The starting design is a nanobody that sits against a helical face and a neighboring strand of its target, a bacterial microcompartment domain-containing protein from Eubacteriales.

Target sequence: MKIELINGVSRGTLEIIARKISDRTITDRILQNEFTAVGLCQGDIVSMLVASDIAEKTSDVVVSEISGVCPQHITCLGIFGDVTSVEASLAVIESRLNKK

Starting design: QVQLVESGGGLVQPGGSLRLSCAASGFGDGEFAAYNLGWFRQAPGQGLEAVAAISAFRGRTYYADSVKGRFTISRDNSKNTLYLQMNSLRAEDTAVYYCAAKKAGDDPLSLDYDYWGQGTLVTVSS

Predicted structure:
């Protein structure tokens, strides 16, 4: 699974992400600069649903699928919040789903 | 509830090696992984000093200049354990070593950690 963090996410990047999220409540919050960091996870659908649940249970973040970025059986998860909260969620996801 | 317990301290000759362990308990299932972890030390008559830290996300490592190249920090989230491998030990490494944990965030080498162990004594002496 691919995991990345964007801290201090640029306006143009936020606009790209917002166009790929169907939930207007989430996209409005994104475009109002409510979130300073974005976590990105890409992998099979089952793993991304597990990652979404982990992220919400670990810290105060908002999660959403980012549509149209993945082939069949692969999807992208967006995790939105401050850098501390997003990092905490990504760390648990990495530990449980990307064991090394 | 959260407890950190250090082990592996002792007496060693200069140039020798020790491996410290820090066993964590009391974290919720899987929550240890969300914590930045650090090793700190205090020599007699000195203040507390950061030795090494490892971040929650991506396991990035940070070292004090005095230990770079000699010490290696690592973690095993499946065992809720933090490690410090200390090689090429010197008399100035003599101190009580503490492990510490704080929620993920900026500056893993700061002293603002939430949970601390009781310490393990490392003595480097001829």
């Amino acid at each position: 699974m691919k995991i990345e963090l964007i801290n201090g996410v640029s306006r143009g990047t936020l606009e790209i992400i917002a166009r790929k999220i169907s939930d207007r409540t989430i996209t409005d919050r994104i475009l109002q600069n409510e979130f300073t960091a974005v976590g990105l996870c890409q992998g099979d659908i089952v793993s991304m649903l597990v990652a979404s649940d982990i992220a919400e249970k670990t810290s105060d973040v908002v999660v959403s699928e980012i549509s149209g970025v993945c082939p069949q059986h692969i999807t992208c998860l967006g995790i939105f919040g401050d850098v501390t909260s997003v990092e905490a969620s990504l760390a648990v996801i990495e530990s449980r789903l990307n064991k090394k | 509830q959260v407890q950190l317990v250090e082990s592996g301290g002792g007496l060693v000759q200069p140039g020798g090696s020790l491996r410290l362990s820090c066993a964590a308990s009391g974290f919720g299932d899987g929550e240890f992984a969300a914590y930045n972890l650090g090793w700190f030390r205090q020599a007699p008559g000195q203040g507390l000093e950061a030795v090494a830290a490892i971040s929650a996300f991506r396991g990035r490592t940070y070292y004090a200049d005095s230990v770079k190249g000699r010490f290696t920090i690592s973690r095993d989230n499946s065992k809720n354990t933090l490690y410090l491998q200390m090689n090429s030990l010197r008399a100035e490494d003599t101190a009580v070593y503490y492990c510490a944990a704080k929620k993920a965030g900026d500056d893993p080498l700061s002293l603002d950690y939430d949970y601390w162990g009781q310490g393990t004594l490392v003595t480097v002496s001829s």

Numbering runs sequentially along each chain and follows no antibody scheme. In CDR2, Phe57 lies against target Ile3, Leu5, Leu90 and Ala91, while Arg58 hydrogen-bonds to the backbone of target Ile3 and forms salt bridges with target Glu4 and Glu94. Ala33 and Ala34 in CDR1 rest on target Val92 and Ala88 respectively, and Ala104 in CDR3 meets target Glu87. All structures and effects on binding described here are computed, and none is measured.

Changing binder Ala34 to Lys and Arg58 to Val is expected to hurt badly. The nanobody no longer has a reliable placement. Lysine may crowd target Ala88, and valine cannot reproduce arginine's salt bridges, so either change could be responsible.

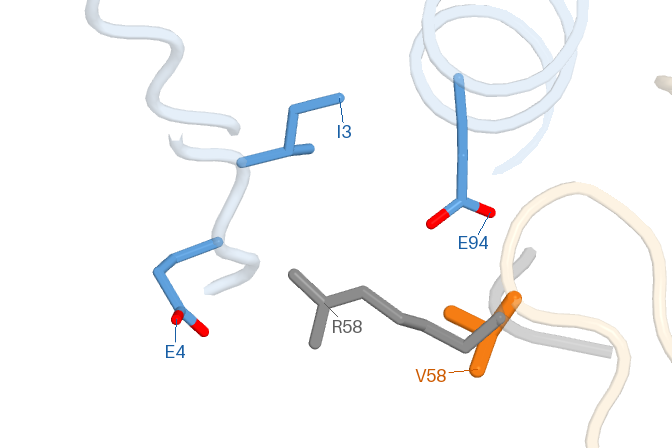
Arg58 to Val is overlaid on the earlier pose, with the old side chain gray, the new one orange, and target Ile3, Glu4 and Glu94 blue. The close-ups each come from a single predicted structure, whose polar contacts are dashed; a bond that most other predictions lack is treated as absent in the text.

Ala33 to Ser with Arg58 to Asp is also expected to hurt greatly, leaving the binding geometry uncertain. Serine brings a hydroxyl to the nonpolar contact with target Val92. Aspartate puts a negative charge where target Glu4 and Glu94 had a positive partner, which probably causes repulsion.

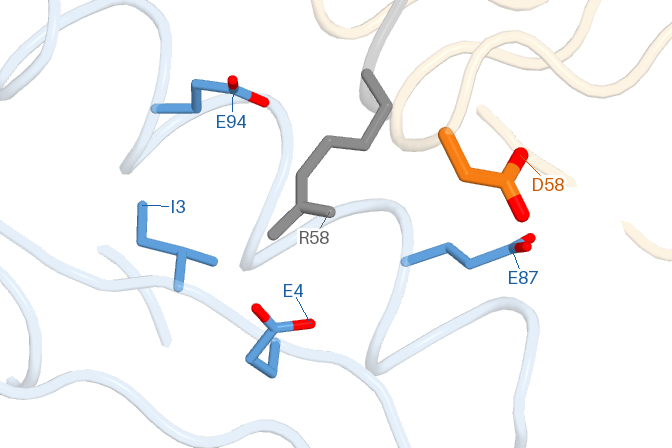
Arg58 to Asp is shown with target Ile3, Glu4, Glu87 and Glu94.

In CDR3, Gly105 to Ser alone is expected to hurt. The glycine only grazes target Thr84 and Glu87, yet the serine design has no dependable pose. Such light contacts do not explain the loss.

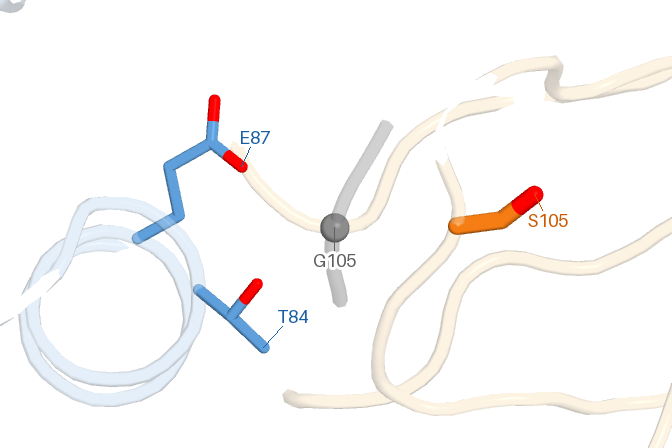
Gly105 to Ser is overlaid on the earlier pose beside target Thr84 and Glu87.

Pairing Lys103 to His with Gly105 to Ser is expected to make little difference. His103 stays marginally in touch with target Thr58, as does Ser105 with target Thr84. Elsewhere, binder Asp29 gains a salt bridge to target Arg96 and binder Ala33 meets target Ala91, perhaps offsetting the serine's cost. The starting design remains the best design so far.

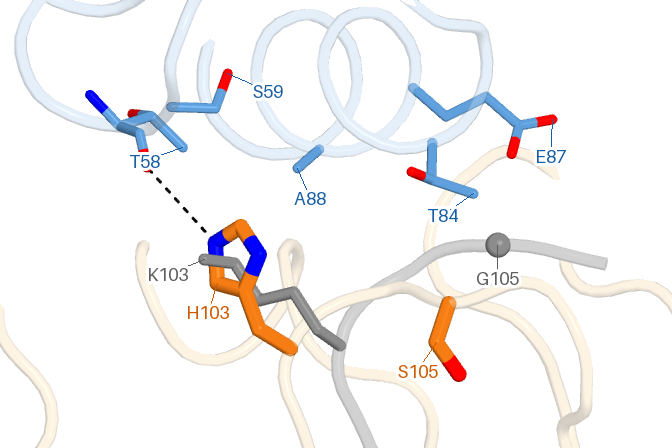
Lys103 to His and Gly105 to Ser appear with target Thr58, Ser59, Thr84, Glu87 and Ala88.

The single change Arg58 to Tyr is expected to hurt severely. No trustworthy pose emerges, and here position 58 alone is responsible. Tyrosine is large and can donate a hydrogen bond, but it lacks the positive charge that seems to suit the target's glutamates.

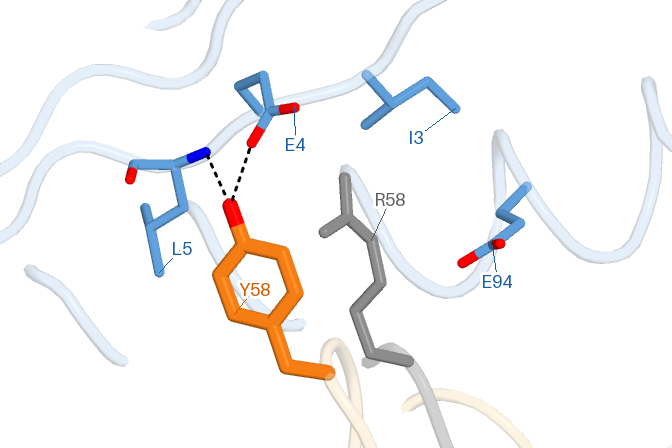
Arg58 to Tyr is shown with target Ile3, Leu5, Glu4 and Glu94.

Changing Ala56 to Arg in CDR2 is expected to help. Where alanine just brushed target Ala91, the longer arginine lies against target Ala88 and hydrogen-bonds to the backbone of target Thr84. The nanobody shifts: its Asp29, Ala33 and Lys103 engage target Arg96, Ala91 and the Thr58 backbone respectively, while its Phe57 leaves target Ala91 and its Arg58 leaves target Glu94. The benefit may come from this whole rearrangement. This becomes the best design so far.

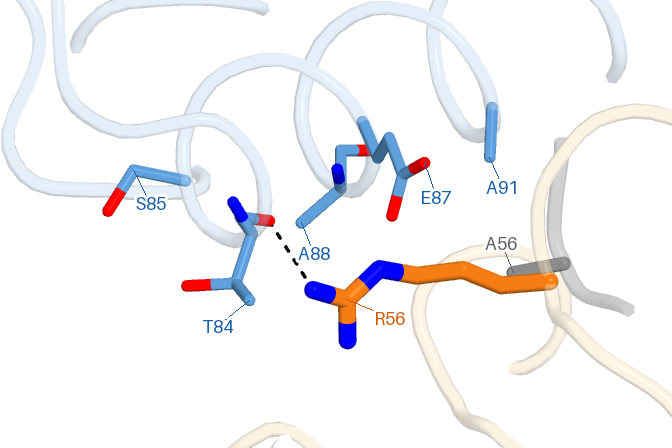
Ala56 to Arg appears among target Thr84, Ser85, Glu87, Ala88 and Ala91.

On that background, Ala33 to Trp is expected to hurt sharply. The alanine sits directly against target Ala91, and with tryptophan the complex cannot be modelled with confidence. There is probably no room for an indole ring so close to the helix.

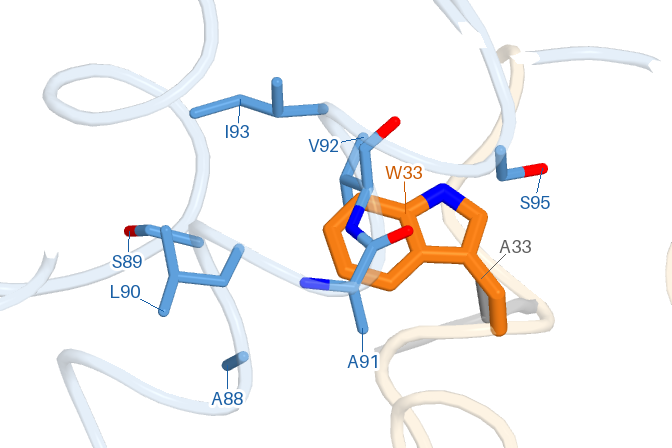
Ala33 to Trp is overlaid on the earlier pose near target Ala88, Ala91, Val92 and Ser95.

Together, Glu31 to Met and Lys103 to Arg are expected to help. In CDR1, glutamate hardly reached target Thr58 and Val92, whereas methionine settles against that threonine, plausibly suiting its methyl group. Arg103 keeps lysine's hydrogen bond to the same residue's backbone. Binder Ala33 moves from target Ala91 to Val92 and binder Arg56 picks up target Ala91, while binder Asp29 and Ala34 lose their contacts. Neither change can be credited alone, and both are carried forward.

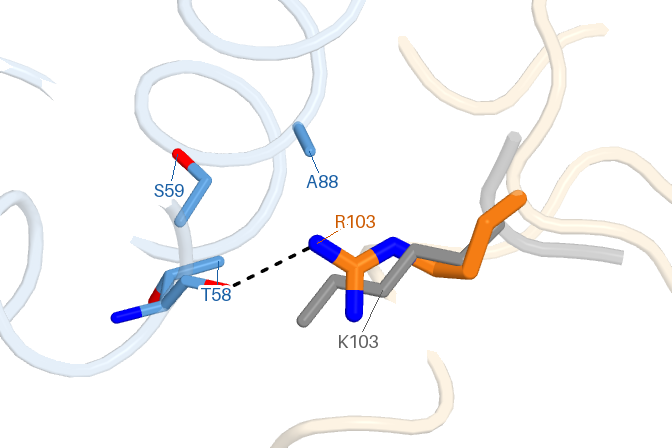
Lys103 to Arg is shown with target Thr58, Ser59 and Ala88.

A design with Ala33 to Tyr and Phe57 to Arg is expected to hurt binding heavily. Its placement is unresolved. Tyrosine may be too bulky beside target Val92, and arginine puts a charge where the phenyl ring covered target Ile3, Leu5, Glu87 and Leu90, a mostly hydrophobic patch.

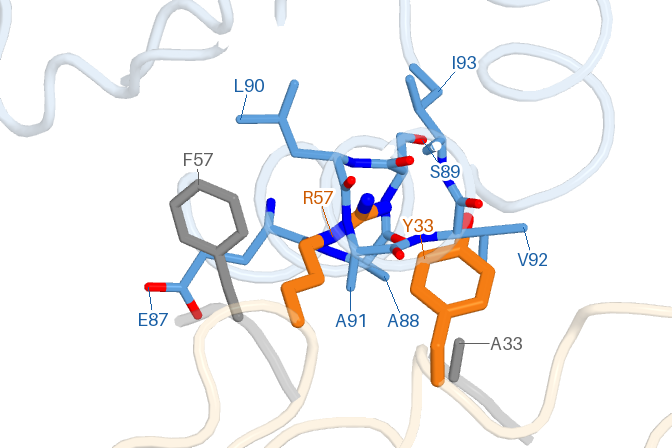
Phe57 to Arg and Ala33 to Tyr are overlaid on the earlier pose along target Glu87 through Ile93.

Changing Arg56 to Phe and Phe57 to Tyr is expected to hurt. Phe56 still lies on target Glu87 and Ala88, but loses arginine's salt bridge to that glutamate and its hydrogen bond to target Thr84. Tyr57 keeps target Leu5 and Glu87 while giving up Ile3 and Leu90. Binder Arg58 also loses its hold on target Ile3 and Glu4, and new CDR1 contacts apparently fail to compensate.

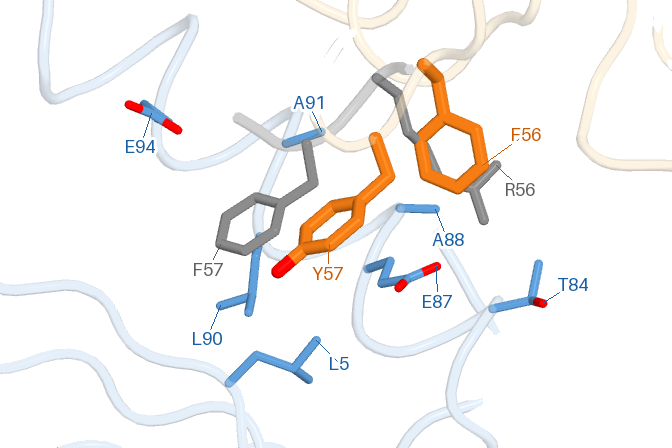
Arg56 to Phe and Phe57 to Tyr appear with target Leu5, Thr84, Glu87, Ala88 and Leu90.

With Arg60 to Gly and Arg103 to Gly, binding is expected to stay about the same. Position 60 in CDR2 has no stable target contact either way. The hydrogen bond from position 103 to target Thr58 disappears, but binder Phe57 gains target Ala91 and Glu94, and binder Asn77 hydrogen-bonds to target Ser95. These may balance out, and neither change is kept.

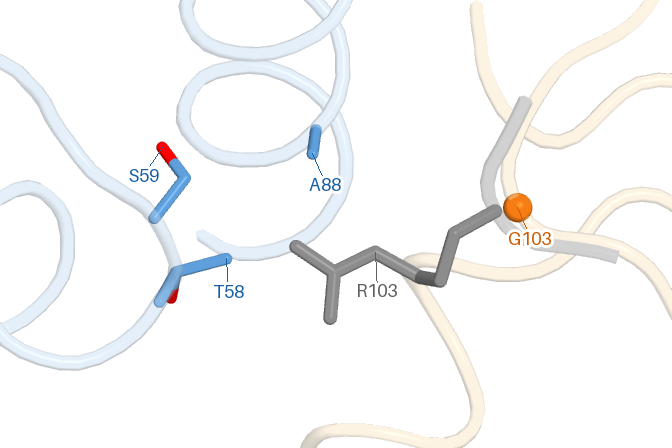
Arg103 to Gly is shown with target Thr58, Ser59 and Ala88.

Arg56 to Ala combined with Ala104 to Pro is expected to help. Position 56 gives up its polar bonds and only skims target Ala91. Meanwhile, Pro104 presses against target Thr84 and Ala88, where alanine scarcely reached the threonine, and binder Phe57 regains target Ala91. The proline ring may take over the helical surface that arginine covered while stiffening CDR3, though its effect is not isolated. Both changes enter the best design so far.

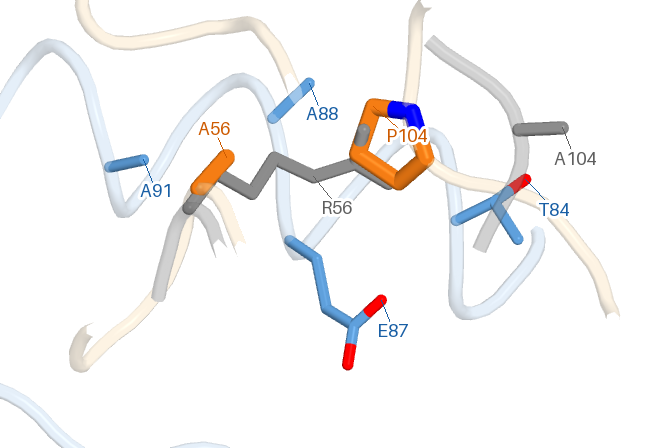
Arg56 to Ala and Ala104 to Pro appear with target Thr84, Glu87, Ala88 and Ala91.

Changing Gly105 to Ser and Asp106 to Ser is expected to help, and both are kept. The contacts offer no explanation: position 105 still grazes target Thr84, and position 106 still has no lasting partner. Ser105 alone was unfavorable in the starting design, so the surrounding loop or the removal of aspartate may matter.

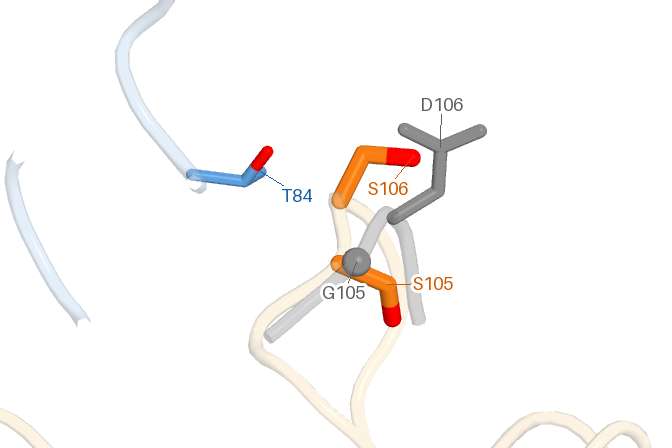
Gly105 to Ser and Asp106 to Ser are shown with target Thr84.

Phe57 to Met with Arg103 to Gln is expected to hurt greatly, and yields no reliable pose. Flexible methionine may cover target Ile3, Leu5, Glu87, Leu90 and Ala91 less well than a flat ring, and glutamine may miss the backbone of target Thr58. The earlier tolerance of Gly103 casts more suspicion on position 57, without settling the matter.

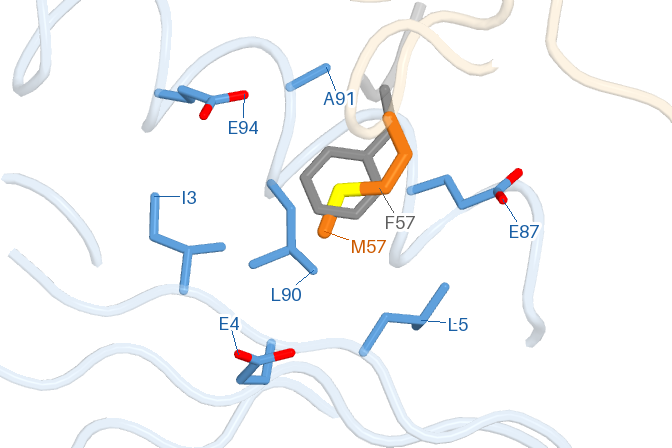
Phe57 to Met appears among target Ile3, Leu5, Glu87, Leu90 and Ala91.

Changing Gly30 to Ile and Arg58 to Ser is expected to hurt badly. The nanobody's position becomes uncertain. Serine is uncharged and probably too short to hold target Ile3 and Glu4, while isoleucine adds bulk where the CDR1 glycine lightly touched target Val92 and Arg96.

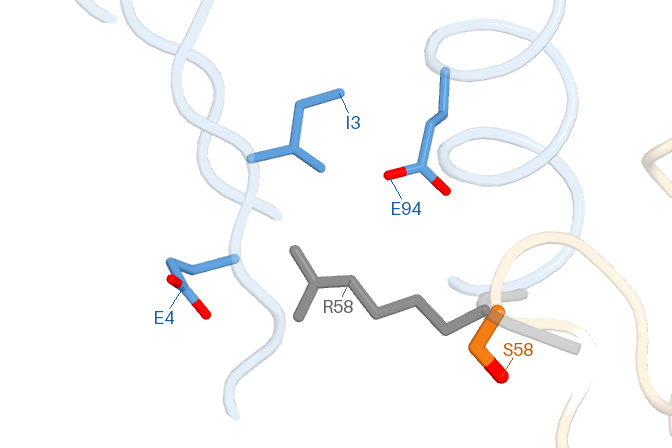
Arg58 to Ser is overlaid on the earlier pose beside target Ile3, Glu4 and Glu94.

Within CDR1, Gly30 to Ser plus Ala33 to Leu is expected to hurt severely, with no convincing placement. Leucine may overfill alanine's space against target Val92. Replacing the glycine could also restrict the loop near target Arg96.

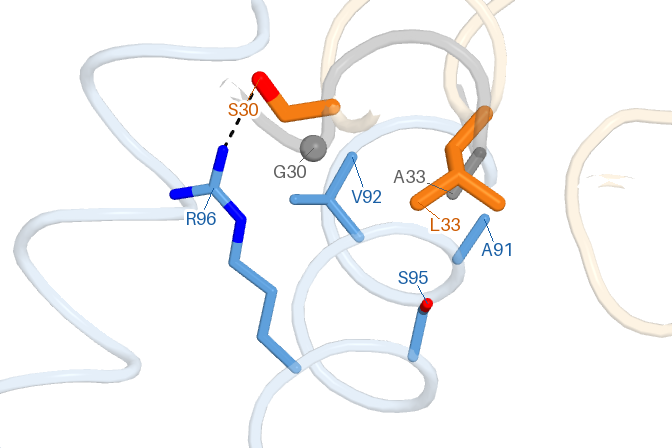
Ala33 to Leu and Gly30 to Ser are shown with target Ala91, Val92, Ser95 and Arg96.

On its own, Arg58 to Gly is expected to hurt. The hydrogen bond to target Ile3 and the salt bridge to target Glu4 vanish, leaving only a faint contact with target Glu94. Binder Arg60 forms a salt bridge with target Glu87, which may soften the loss.

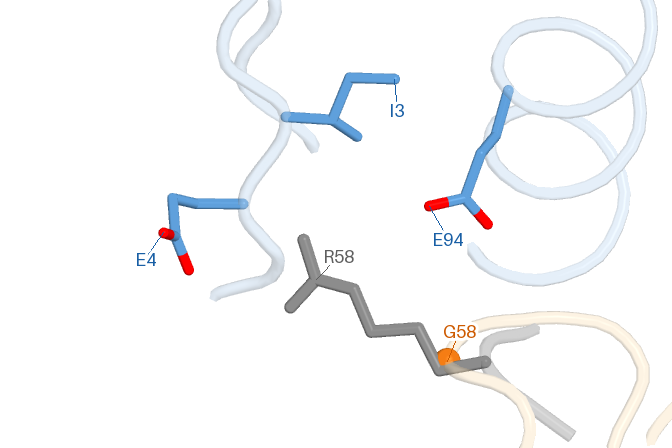
Arg58 to Gly is shown with target Ile3, Glu4 and Glu94.

The best design overall differs from the start by Glu31 to Met, Lys103 to Arg, Ala104 to Pro, Gly105 to Ser and Asp106 to Ser. Together these changes are expected to help greatly, and the interface is predicted with confidence.

Final design: QVQLVESGGGLVQPGGSLRLSCAASGFGDGMFAAYNLGWFRQAPGQGLEAVAAISAFRGRTYYADSVKGRFTISRDNSKNTLYLQMNSLRAEDTAVYYCAAKRPSSDPLSLDYDYWGQGTLVTVSS

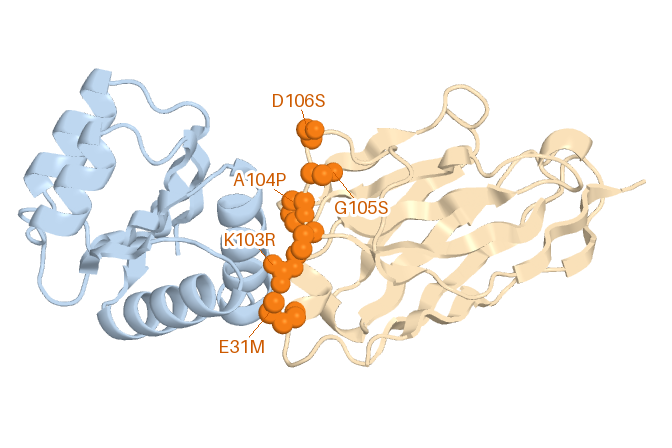
The whole final complex has the target in pale blue and the binder in pale orange, with side chains that differ from the start as orange spheres.

Against this target, the predictions favor a binder anchored by CDR2. Phe57 supplies a nonpolar aromatic ring for the patch around target Ile3, Leu5, Leu90 and Ala91, and Arg58 supplies a long, positive side chain for target Glu4 and the Ile3 backbone. Along the helix, they favor compact residues: Ala33 against target Val92, and Pro104, paired with Ala56, against target Thr84, Glu87 and Ala88. At target Thr58, binder Met31 provides nonpolar packing and binder Arg103 a backbone hydrogen bond, though that bond appears replaceable. Serines at binder positions 105 and 106 are favored as a pair in this setting, for no clear contact reason.

The predictions argue most directly against replacing binder Arg58 or putting a bulky residue at binder position 33. Designs that replace binder Phe57, Gly30 or Ala34, or make position 33 polar, also fare poorly, although each of those warnings rests on paired changes.